A nanobody against a chemotaxis methylesterase

The starting design is a nanobody that sits along a helix of its target and reaches a neighbouring loop with CDR3. The target is a chemotaxis response regulator protein-glutamate methylesterase from an uncultured Anaeromusa species, possibly just one domain of it. All structures and changes in binding described here are computed, not measured.

Target sequence: MNKKIRIMAVDDEPDILYTLKAIGTAVGWDVYTESNSIAAVDEVEKIKPDIILMDYHMPQQSGVLTVKKIREIDNKVPIIVLTIDDGQELANEFLEVGASDFATKPIKVPDLVARINVHLKLVEKEMEVERKNIVNKCINAATLEIIYAYCRSTTDWFYLEDIVQSVGLAYQTTSRYVQYLVGRGELQVLNNYGKVGRPRNKYRYDKEAIEK

Starting nanobody: QVQLVESGGGSVQAGGSLRLSCAASGNTSSIIIVGWFRQAPGKEREGVAALIIGNGVTYYADSVKGRFTVSLDNAKNTVYLQMNSLKPEDTALYYCAAILSDPSGGSSKGGFWDYWGQGTQVTVSA

Predicted complex (target, then binder):
Amino acid sequence: MNKKIRIMAVDDEPDILYTLKAIGTAVGWDVYTESNSIAAVDEVEKIKPDIILMDYHMPQQSGVLTVKKIREIDNKVPIIVLTIDDGQELANEFLEVGASDFATKPIKVPDLVARINVHLKLVEKEMEVERKNIVNKCINAATLEIIYAYCRSTTDWFYLEDIVQSVGLAYQTTSRYVQYLVGRGELQVLNNYGKVGRPRNKYRYDKEAIEK
Amino acid sequence: QVQLVESGGGSVQAGGSLRLSCAASGNTSSIIIVGWFRQAPGKEREGVAALIIGNGVTYYADSVKGRFTVSLDNAKNTVYLQMNSLKPEDTALYYCAAILSDPSGGSSKGGFWDYWGQGTQVTVSA
């Protein structure tokens, strides 16, 4: 009941590992550090972490391959990827091999702590909610449910950023799940190629698509 | 904004002691962790010690545990690093850094630490 949360941090930068240990001390977590991505795969069974923080780029083997190998031995532990690259293509690659979420460097400590807590809660929720109809290793049922619950909670149009702010997942993770819902016809989308900046789509829950 | 200024560096013989200071100014109420780092020539920067402001808990690297002690003087907004039983391998440029609960305008380099001091040199002769 009062067991400390166990974080495994995999990163080849000593300053990052030191910092994550200090953060863990501040919030009451046990942080186990590993600088070798190949050794990290073996350590998952020994440590049995509640969450893994994974650097995307390491000399011994890539973060993508490391995530894939961890998923061969544990398909449930949340894996949050730490990256300087906020591109959707890289994010999709990691999500396809089983990453759970992202944190873009430079990482603000309150944001990282909040992101970790979201995923700890999602593990608990997965035990209570089962979505057999969503059999896709790229789509986590508990993660989908919290995004979907936001979408159903309003009759207004919303932006991706509104979901991100409410549920505390990375923008790239949220985008992937929203696109999944759009592709299934569960969200309406309005494209807005405004005169300034990037296109900014609006979304709205389509109750009629569900009730058909 | 937060500024951090280190002081107290110098030269000492092996077995000696020094006390470094990290004086914080500006919006110091947002500081939640203060850390000490060091970098010797030709080596990577490494963390040495940290102090969690809210609860006073400390963390030390294995290489300095038992020899170094970090402490806080709230009245002066200053964190100290007491270094005892110094060894030649402790020779380095020592920095303090801070993590804030509300970090705006902080550094993006090196990850989580929002503000850095300029460093103070410690030299330990055999």
């Amino acid at each position: 009941m009062n067991k400390k949360i166990r974080i495994m941090a995999v990163d080849d930068e000593p300053d990052i590992l030191y910092t994550l240990k200090a953060i863990g001390t501040a919030v009451g977590w046990d942080v186990y550090t590993e600088s070798n991505s190949i050794a990290a795969v073996d350590e998952v069974e020994k440590i049995k972490p509640d969450i893994i923080l994974m650097d995307y780029h390491m000399p011994q083997q890539s973060g993508v391959l490391t995530v894939k190998k961890i998923r061969e031995i544990d398909n449930k532990v949340p894996i949050i990827v730490l990256t300087i690259d906020d591109g959707q293509e890289l994010a999709n690659e990691f999500l396809e091999v089983g990453a759970s979420d992202f944190a873009t460097k430079p990482i603000k400590v309150p944001d990282l702590v909040a992101r970790i807590n979201v995923h700890l809660k999602l593990v608990e929720k997965e035990m209570e909610v089962e979505r057999k109809n969503i059999v896709n290793k790229c789509i986590n049922a508990a993660t989908l449910e919290i995004i979907y619950a936001y979408c159903r909670s309003t009759t207004d149009w919303f932006y991706l950023e509104d979901i991100v702010q409410s549920v505390g997942l990375a923008y790239q993770t949220t985008s992937r799940y929203v696109q999944y819902l759009v592709g299934r016809g569960e969200l309406q989308v309005l494209n807005n190629y405004g005169k300034v900046g990037r296109p900014r789509n609006k979304y709205r829950y389509d109750k009629e698509a569900i009730e058909k | 904004q937060v500024q951090l200024v280190e002081s107290g560096g110098g030269s000492v013989q092996a077995g000696g002691s020094l006390r470094l200071s990290c004086a914080a100014s500006g919006n110091t109420s947002s500081i939640i962790i203060v850390g000490w780092f060091r970098q010797a020539p030709g080596k990577e920067r490494e963390g040495v010690a940290a102090l969690i402001i809210g609860n006073g808990v400390t963390y030390y690297a294995d290489s300095v545990k038992g020899r170094f002690t970090v402490s806080l003087d709230n009245a002066k907004n200053t964190v100290y690093l007491q270094m005892n039983s110094l060894k030649p391998e402790d020779t380095a440029l020592y920095y303090c850094a801070a993590i804030l609960s509300d970090p705006s305008g902080g550094s993006s380099k090196g990850g989580f630490w929002d503000y850095w001091g300029q460093g103070t040199q410690v030299t330990v002769s055999a």

Residues are numbered sequentially along each chain, not by an antibody scheme. The binder's framework meets target Asp15 and Tyr18 near one end of the helix, and CDR2 extends to Thr25 and Ala26 at the other. CDR3 lies between that helix and the target stretch from Pro106 to Leu112. Each trial is made from and compared with the reference, meaning the best design so far.

What does L100W/S101Q/D114M do in CDR3? Binder Leu100 and Ser101 only graze target Pro110, while Asp114 forms a salt bridge with target Lys108. The predicted effect is strongly negative, and the variant cannot be placed reliably. Lost charge pairing or the bulk of tryptophan could be responsible, but the changes cannot be separated.

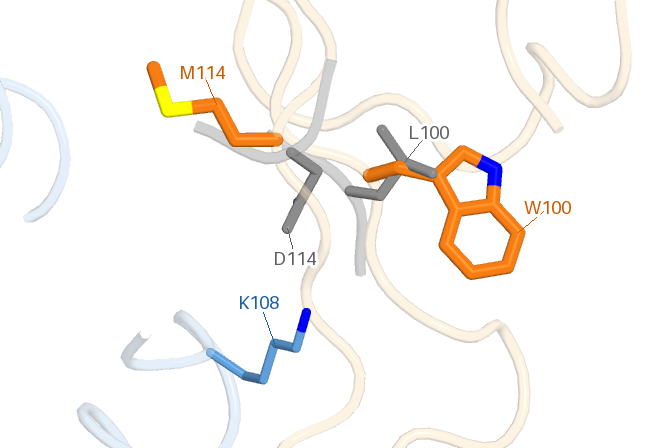
D114M and L100W are overlaid on the earlier pose near target Lys108, with old side chains gray, new ones orange and target residues blue. Here and below, any dashes link polar atoms that lie close in one sampled model; some don't hold up in repeat predictions, and the text doesn't count them.

How does I33L/G35K/S108I fare? Binder Ile33 rests on target Ile23 and binder Ser108 on target Pro106, while Gly35 has no steady partner. The variant ranks far worse, with no dependable binding position. A lysine may be hard to accommodate where glycine was, though any of the changes could contribute.

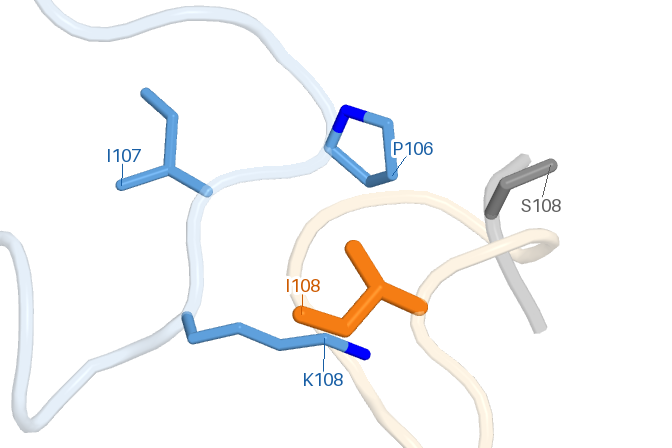
S108I is overlaid on the earlier pose beside target Pro106, Ile107 and Lys108.

What happens with I99N? Ile99, in CDR3, lies against target Val109. This change is predicted to weaken binding greatly. No trustworthy pose emerges, but a polar amide is probably a poor partner for valine's hydrocarbon side chain.

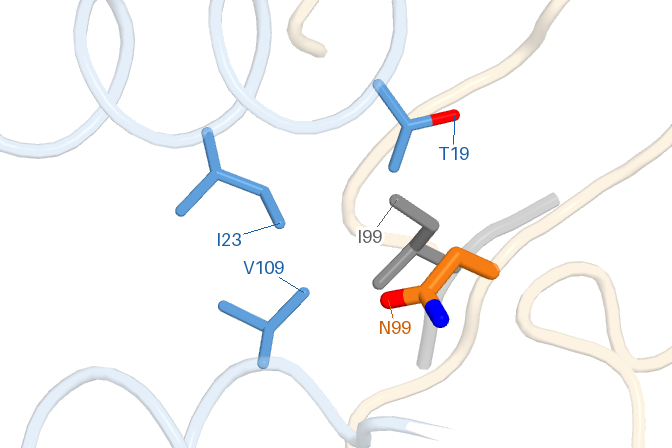
I99N is shown with target Thr19, Ile23 and Val109.

Does S108Y make a difference? This CDR3 serine sits against target Pro106. Predicted binding is essentially unchanged, and the reference stays. The tyrosine brushes target Ile84, while binder Ile33 and Phe112 lose their packing on target Ile23, and binder Ile52 on target Thr25. The serine's contact thus appears dispensable.

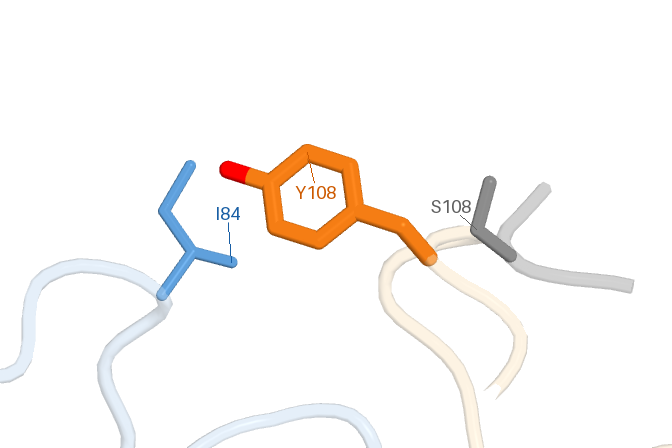
S108Y is shown near target Ile84, with the old binder overlaid on the new pose.

What follows from W113N? Trp113, in CDR3, both presses against target Thr19 and hydrogen bonds to it. Predicted binding is sharply reduced, and the pose becomes uncertain. Asparagine can also donate a hydrogen bond, but it probably lacks the reach and broad surface of the indole ring.

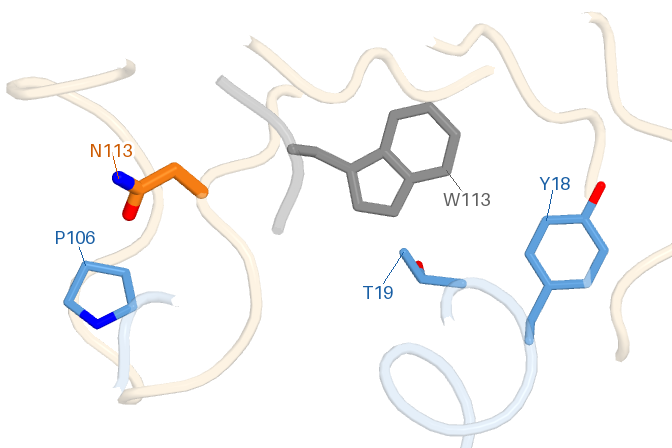
W113N is shown with target Tyr18, Thr19 and Pro106.

And G35H/G110L/F112K? Neither binder glycine has a steady contact, but Phe112 in CDR3 nestles among target Ile16, Thr19, Leu20, Ile23, Ile107, Val109 and Leu112. The design ranks far worse and has no reliable pose. Burying a charge in that hydrophobic pocket is a plausible cause, although replacing the glycines may also matter.

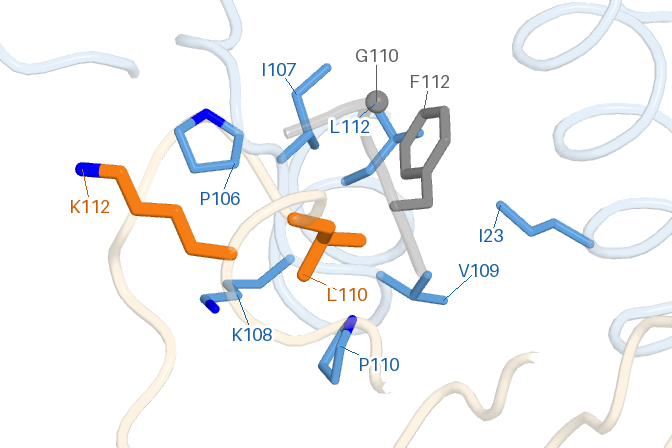
F112K and G110L are overlaid on the earlier pose near target Ile23, Pro106 to Pro110, and Leu112.

What comes of G111Y? Gly111, in CDR3, lightly touches target Pro106 and Ile107. The predicted effect is about neutral, so the change is not kept. The tyrosine only skims those residues and target Ile16, suggesting that the ring finds little to grip. Binder Ser108 also loses its packing on Pro106, and binder Glu44 comes near the similarly charged target Glu13.

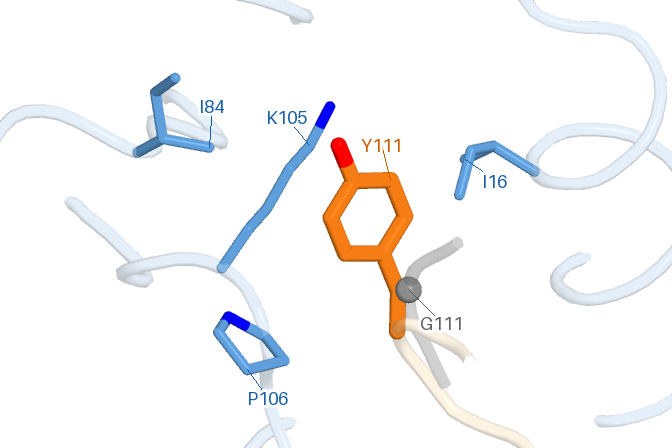
G111Y is shown with target Ile16, Ile84, Lys105 and Pro106.

How does I33M compare? Ile33, in CDR1, contacts Ile23 on the target helix. Predicted binding is improved, and this design becomes the reference. Met33 lies on target Ala22 instead, binder Ile32 gains target Pro110, and binder Val57 gains target Ala26. The salt bridge to target Lys108 passes from binder Asp114 to Asp102, while binder Ile52 and Ser108 stop packing against target Thr25 and Pro106, respectively. The flexible, unbranched methionine may let the loops settle more comfortably.

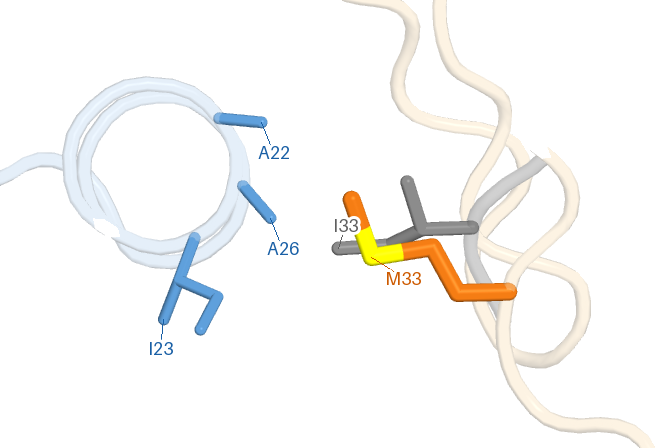
I33M is shown with target Ala22, Ile23 and Ala26.

What is the effect of I52F/V57I/G110S? In CDR2, Ile52 meets target Ala26 and Val57 covers target Thr25 and Ala26, while Gly110 in CDR3 grazes target Ile16 and Lys105. Together the changes are predicted to strengthen binding, and all enter the reference. Phe52 and Ile57 keep the same partners, Ser110 brushes Ile16, and binder Ile32 gains target Val109. A fuller fit at the helix end is possible, but no single change can take the credit.

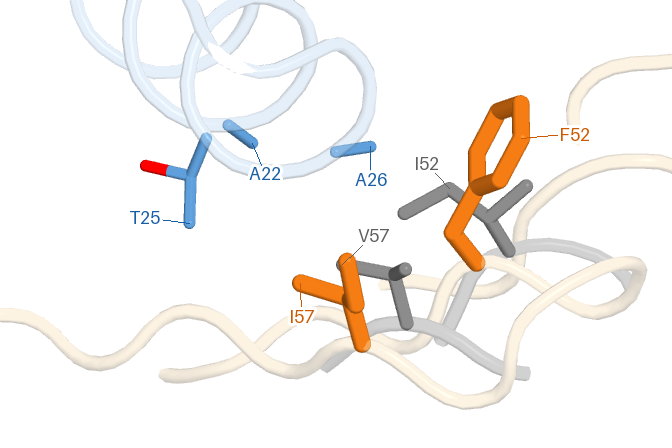
V57I and I52F are shown with target Ala22, Thr25 and Ala26.

Where does Y59Q/S101Y/F112Y lead? Tyr59, in CDR2, spans target Tyr18, Lys21, Ala22 and Thr25. Binder Ser101 just reaches target Pro110, and Phe112 fills the hydrophobic pocket. The predicted effect is large and negative. Gln59 hydrogen bonds to Thr25 and the Tyr18 backbone but packs only against Ala22. Binder Tyr101 rests on Pro110, binder Ala50 gains Tyr18, and Tyr112 loses target Ile23 and Val109. The new contacts apparently fail to repay the altered packing, though each change's share is unclear.

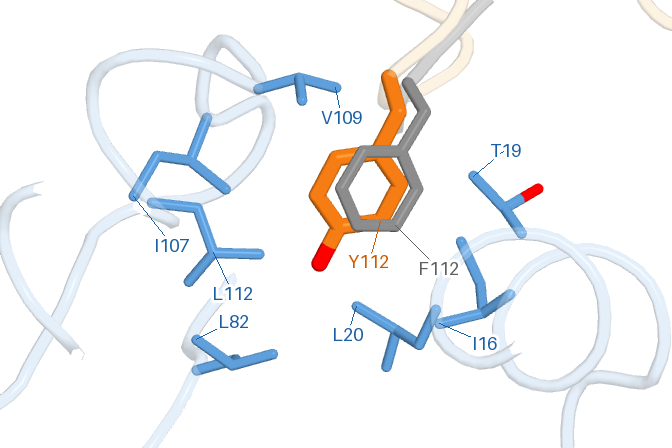
F112Y is shown with target Ile16, Thr19, Leu20, Leu82, Ile107, Val109 and Leu112.

What about F112Y alone? Binder Phe112 sits in the pocket between the target helix and the Ile107 loop. The variant ranks worse and is set aside. Tyrosine keeps the pocket contacts except target Ile23. Binder Ile32 comes away from target Val109 and Pro110, and binder Asp114 regains its bridge to target Lys108. The likely cost is a hydroxyl in nonpolar surroundings. The drop is smaller than in the previous trial, suggesting that the other changes there added harm.

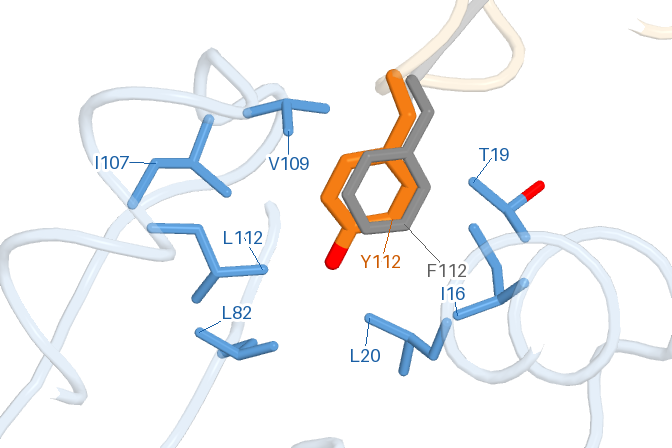
F112Y is shown among target residues including Ile16, Leu20, Ile107 and Val109.

How does the design respond to F52A? The Phe52 ring in CDR2 lies against target Ala26. The predicted effect is positive, and Ala52 joins the reference. It makes only glancing contact with Ala26, so the contacts do not explain the gain. Perhaps a small side chain leaves the surrounding loop more room.

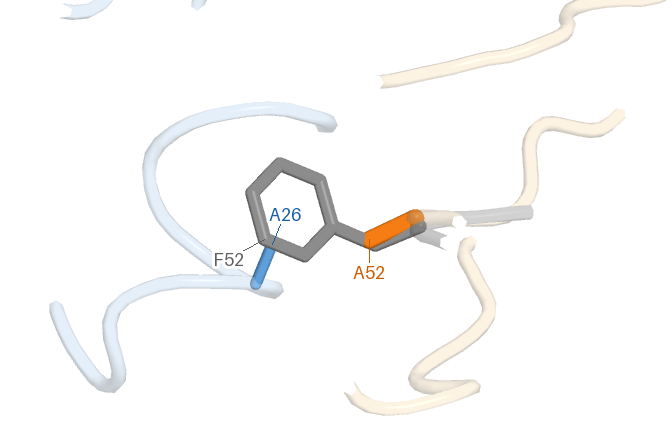
F52A is shown beside target Ala26.

What does I99F/S110T/F112W bring? In CDR3, Ile99 leans on target Val109, Ser110 skims target Ile16, and Phe112 occupies the pocket. Predicted binding is greatly reduced, with no convincing pose. The larger rings may overcrowd this region, but none of these changes is tested alone.

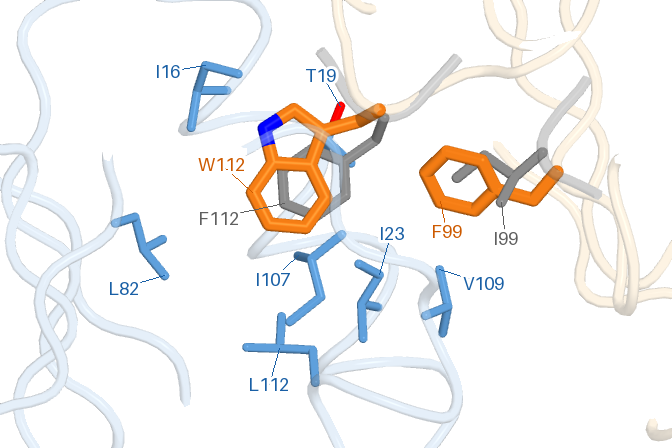
F112W and I99F are shown with target residues including Ile16, Ile23, Ile107 and Val109.

How does Y59L turn out? Binder Tyr59 lies along target Tyr18, Lys21, Ala22 and Thr25. The change is predicted to weaken binding severely. Leucine keeps all but Thr25, and binder Ile32 loses target Val109 and Pro110. Since the design carrying Gln59 also fared poorly, the long, flat tyrosine seems especially suited to this helix face.

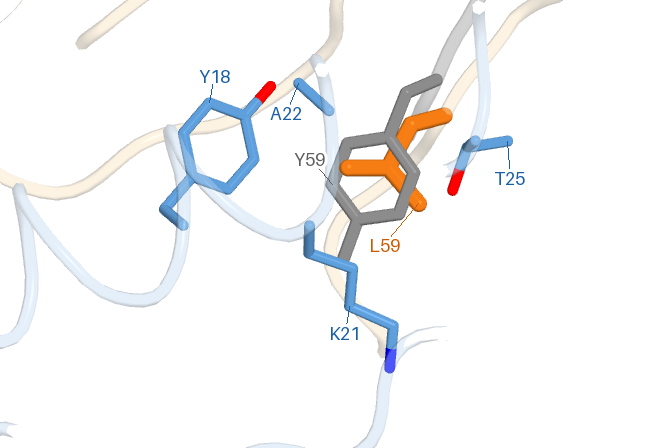
Y59L is shown with target Tyr18, Lys21, Ala22 and Thr25.

What does A52V do? Binder Ala52 is only just in touch with target Ala26. The design ranks far worse. Valine packs against Ala26, but binder Asn55 loses its hydrogen bond to that residue's backbone, and binder Ile32 loses target Val109. The added bulk may hold CDR2 away from the helix end, consistent with alanine also outranking phenylalanine.

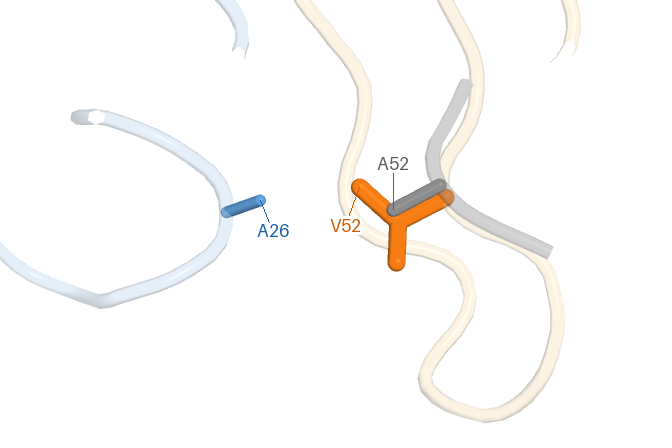
A52V is shown beside target Ala26.

And what of F112L? Binder Phe112 contacts target Ile16, Thr19, Leu20, Ile23, Ile107, Val109 and Leu112. Predicted binding is about the same, so the reference keeps phenylalanine. The leucine gives up target Ile23 and Leu112, and binder Ile32 loses target Val109 and Pro110. The pocket therefore seems to need nonpolar character more than an aromatic ring. Losing the Ile32 contacts is also unlikely, by itself, to explain the earlier setbacks.

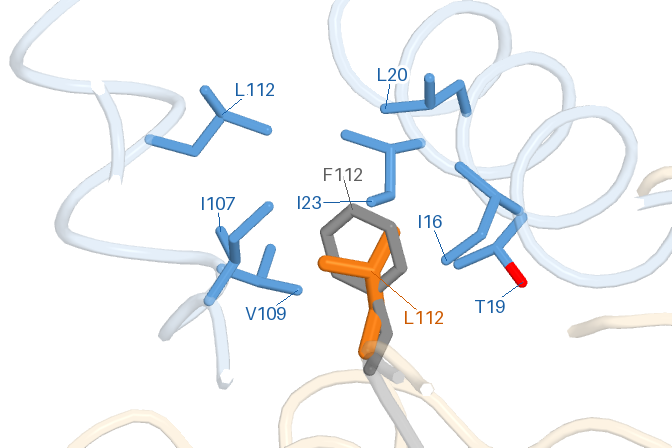
F112L is shown with target Ile16, Thr19, Leu20, Ile23, Ile107, Val109 and Leu112.

The best design overall carries I33M/I52A/V57I/G110S. It ranks far better than the start, and its interface is predicted with confidence.

Final nanobody: QVQLVESGGGSVQAGGSLRLSCAASGNTSSIIMVGWFRQAPGKEREGVAALAIGNGITYYADSVKGRFTVSLDNAKNTVYLQMNSLKPEDTALYYCAAILSDPSGGSSKSGFWDYWGQGTQVTVSA

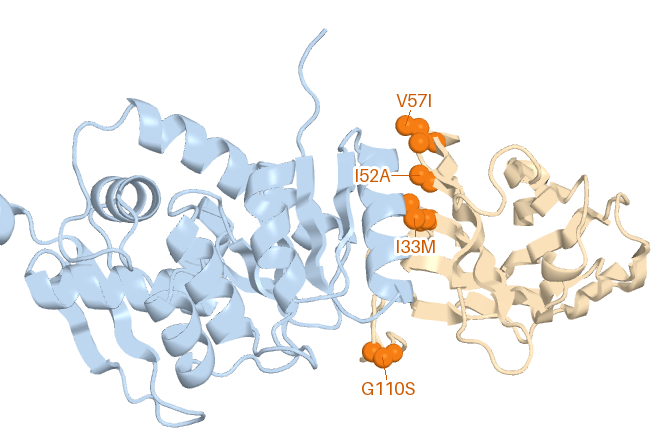
The final complex is shown with the target pale blue, the binder pale orange and side chains that differ from the start as orange spheres.

What, then, does this target want from a binder? The predictions favor phenylalanine or leucine at binder position 112 for the hydrophobic pocket, Ile99 against target Val109, Trp113 on target Thr19, and Tyr59 along the helix. They also favor flexible Met33 over target Ala22 and a small Ala52, with binder Asn55 and Ile57 meeting the helix end. Framework Phe37, Arg45 and Ala49 engage target Asp15 and Tyr18, though no trial tests them. The predictions argue against polar groups at binder positions 99 and 112, smaller replacements for Tyr59 and Trp113, and added bulk at position 52.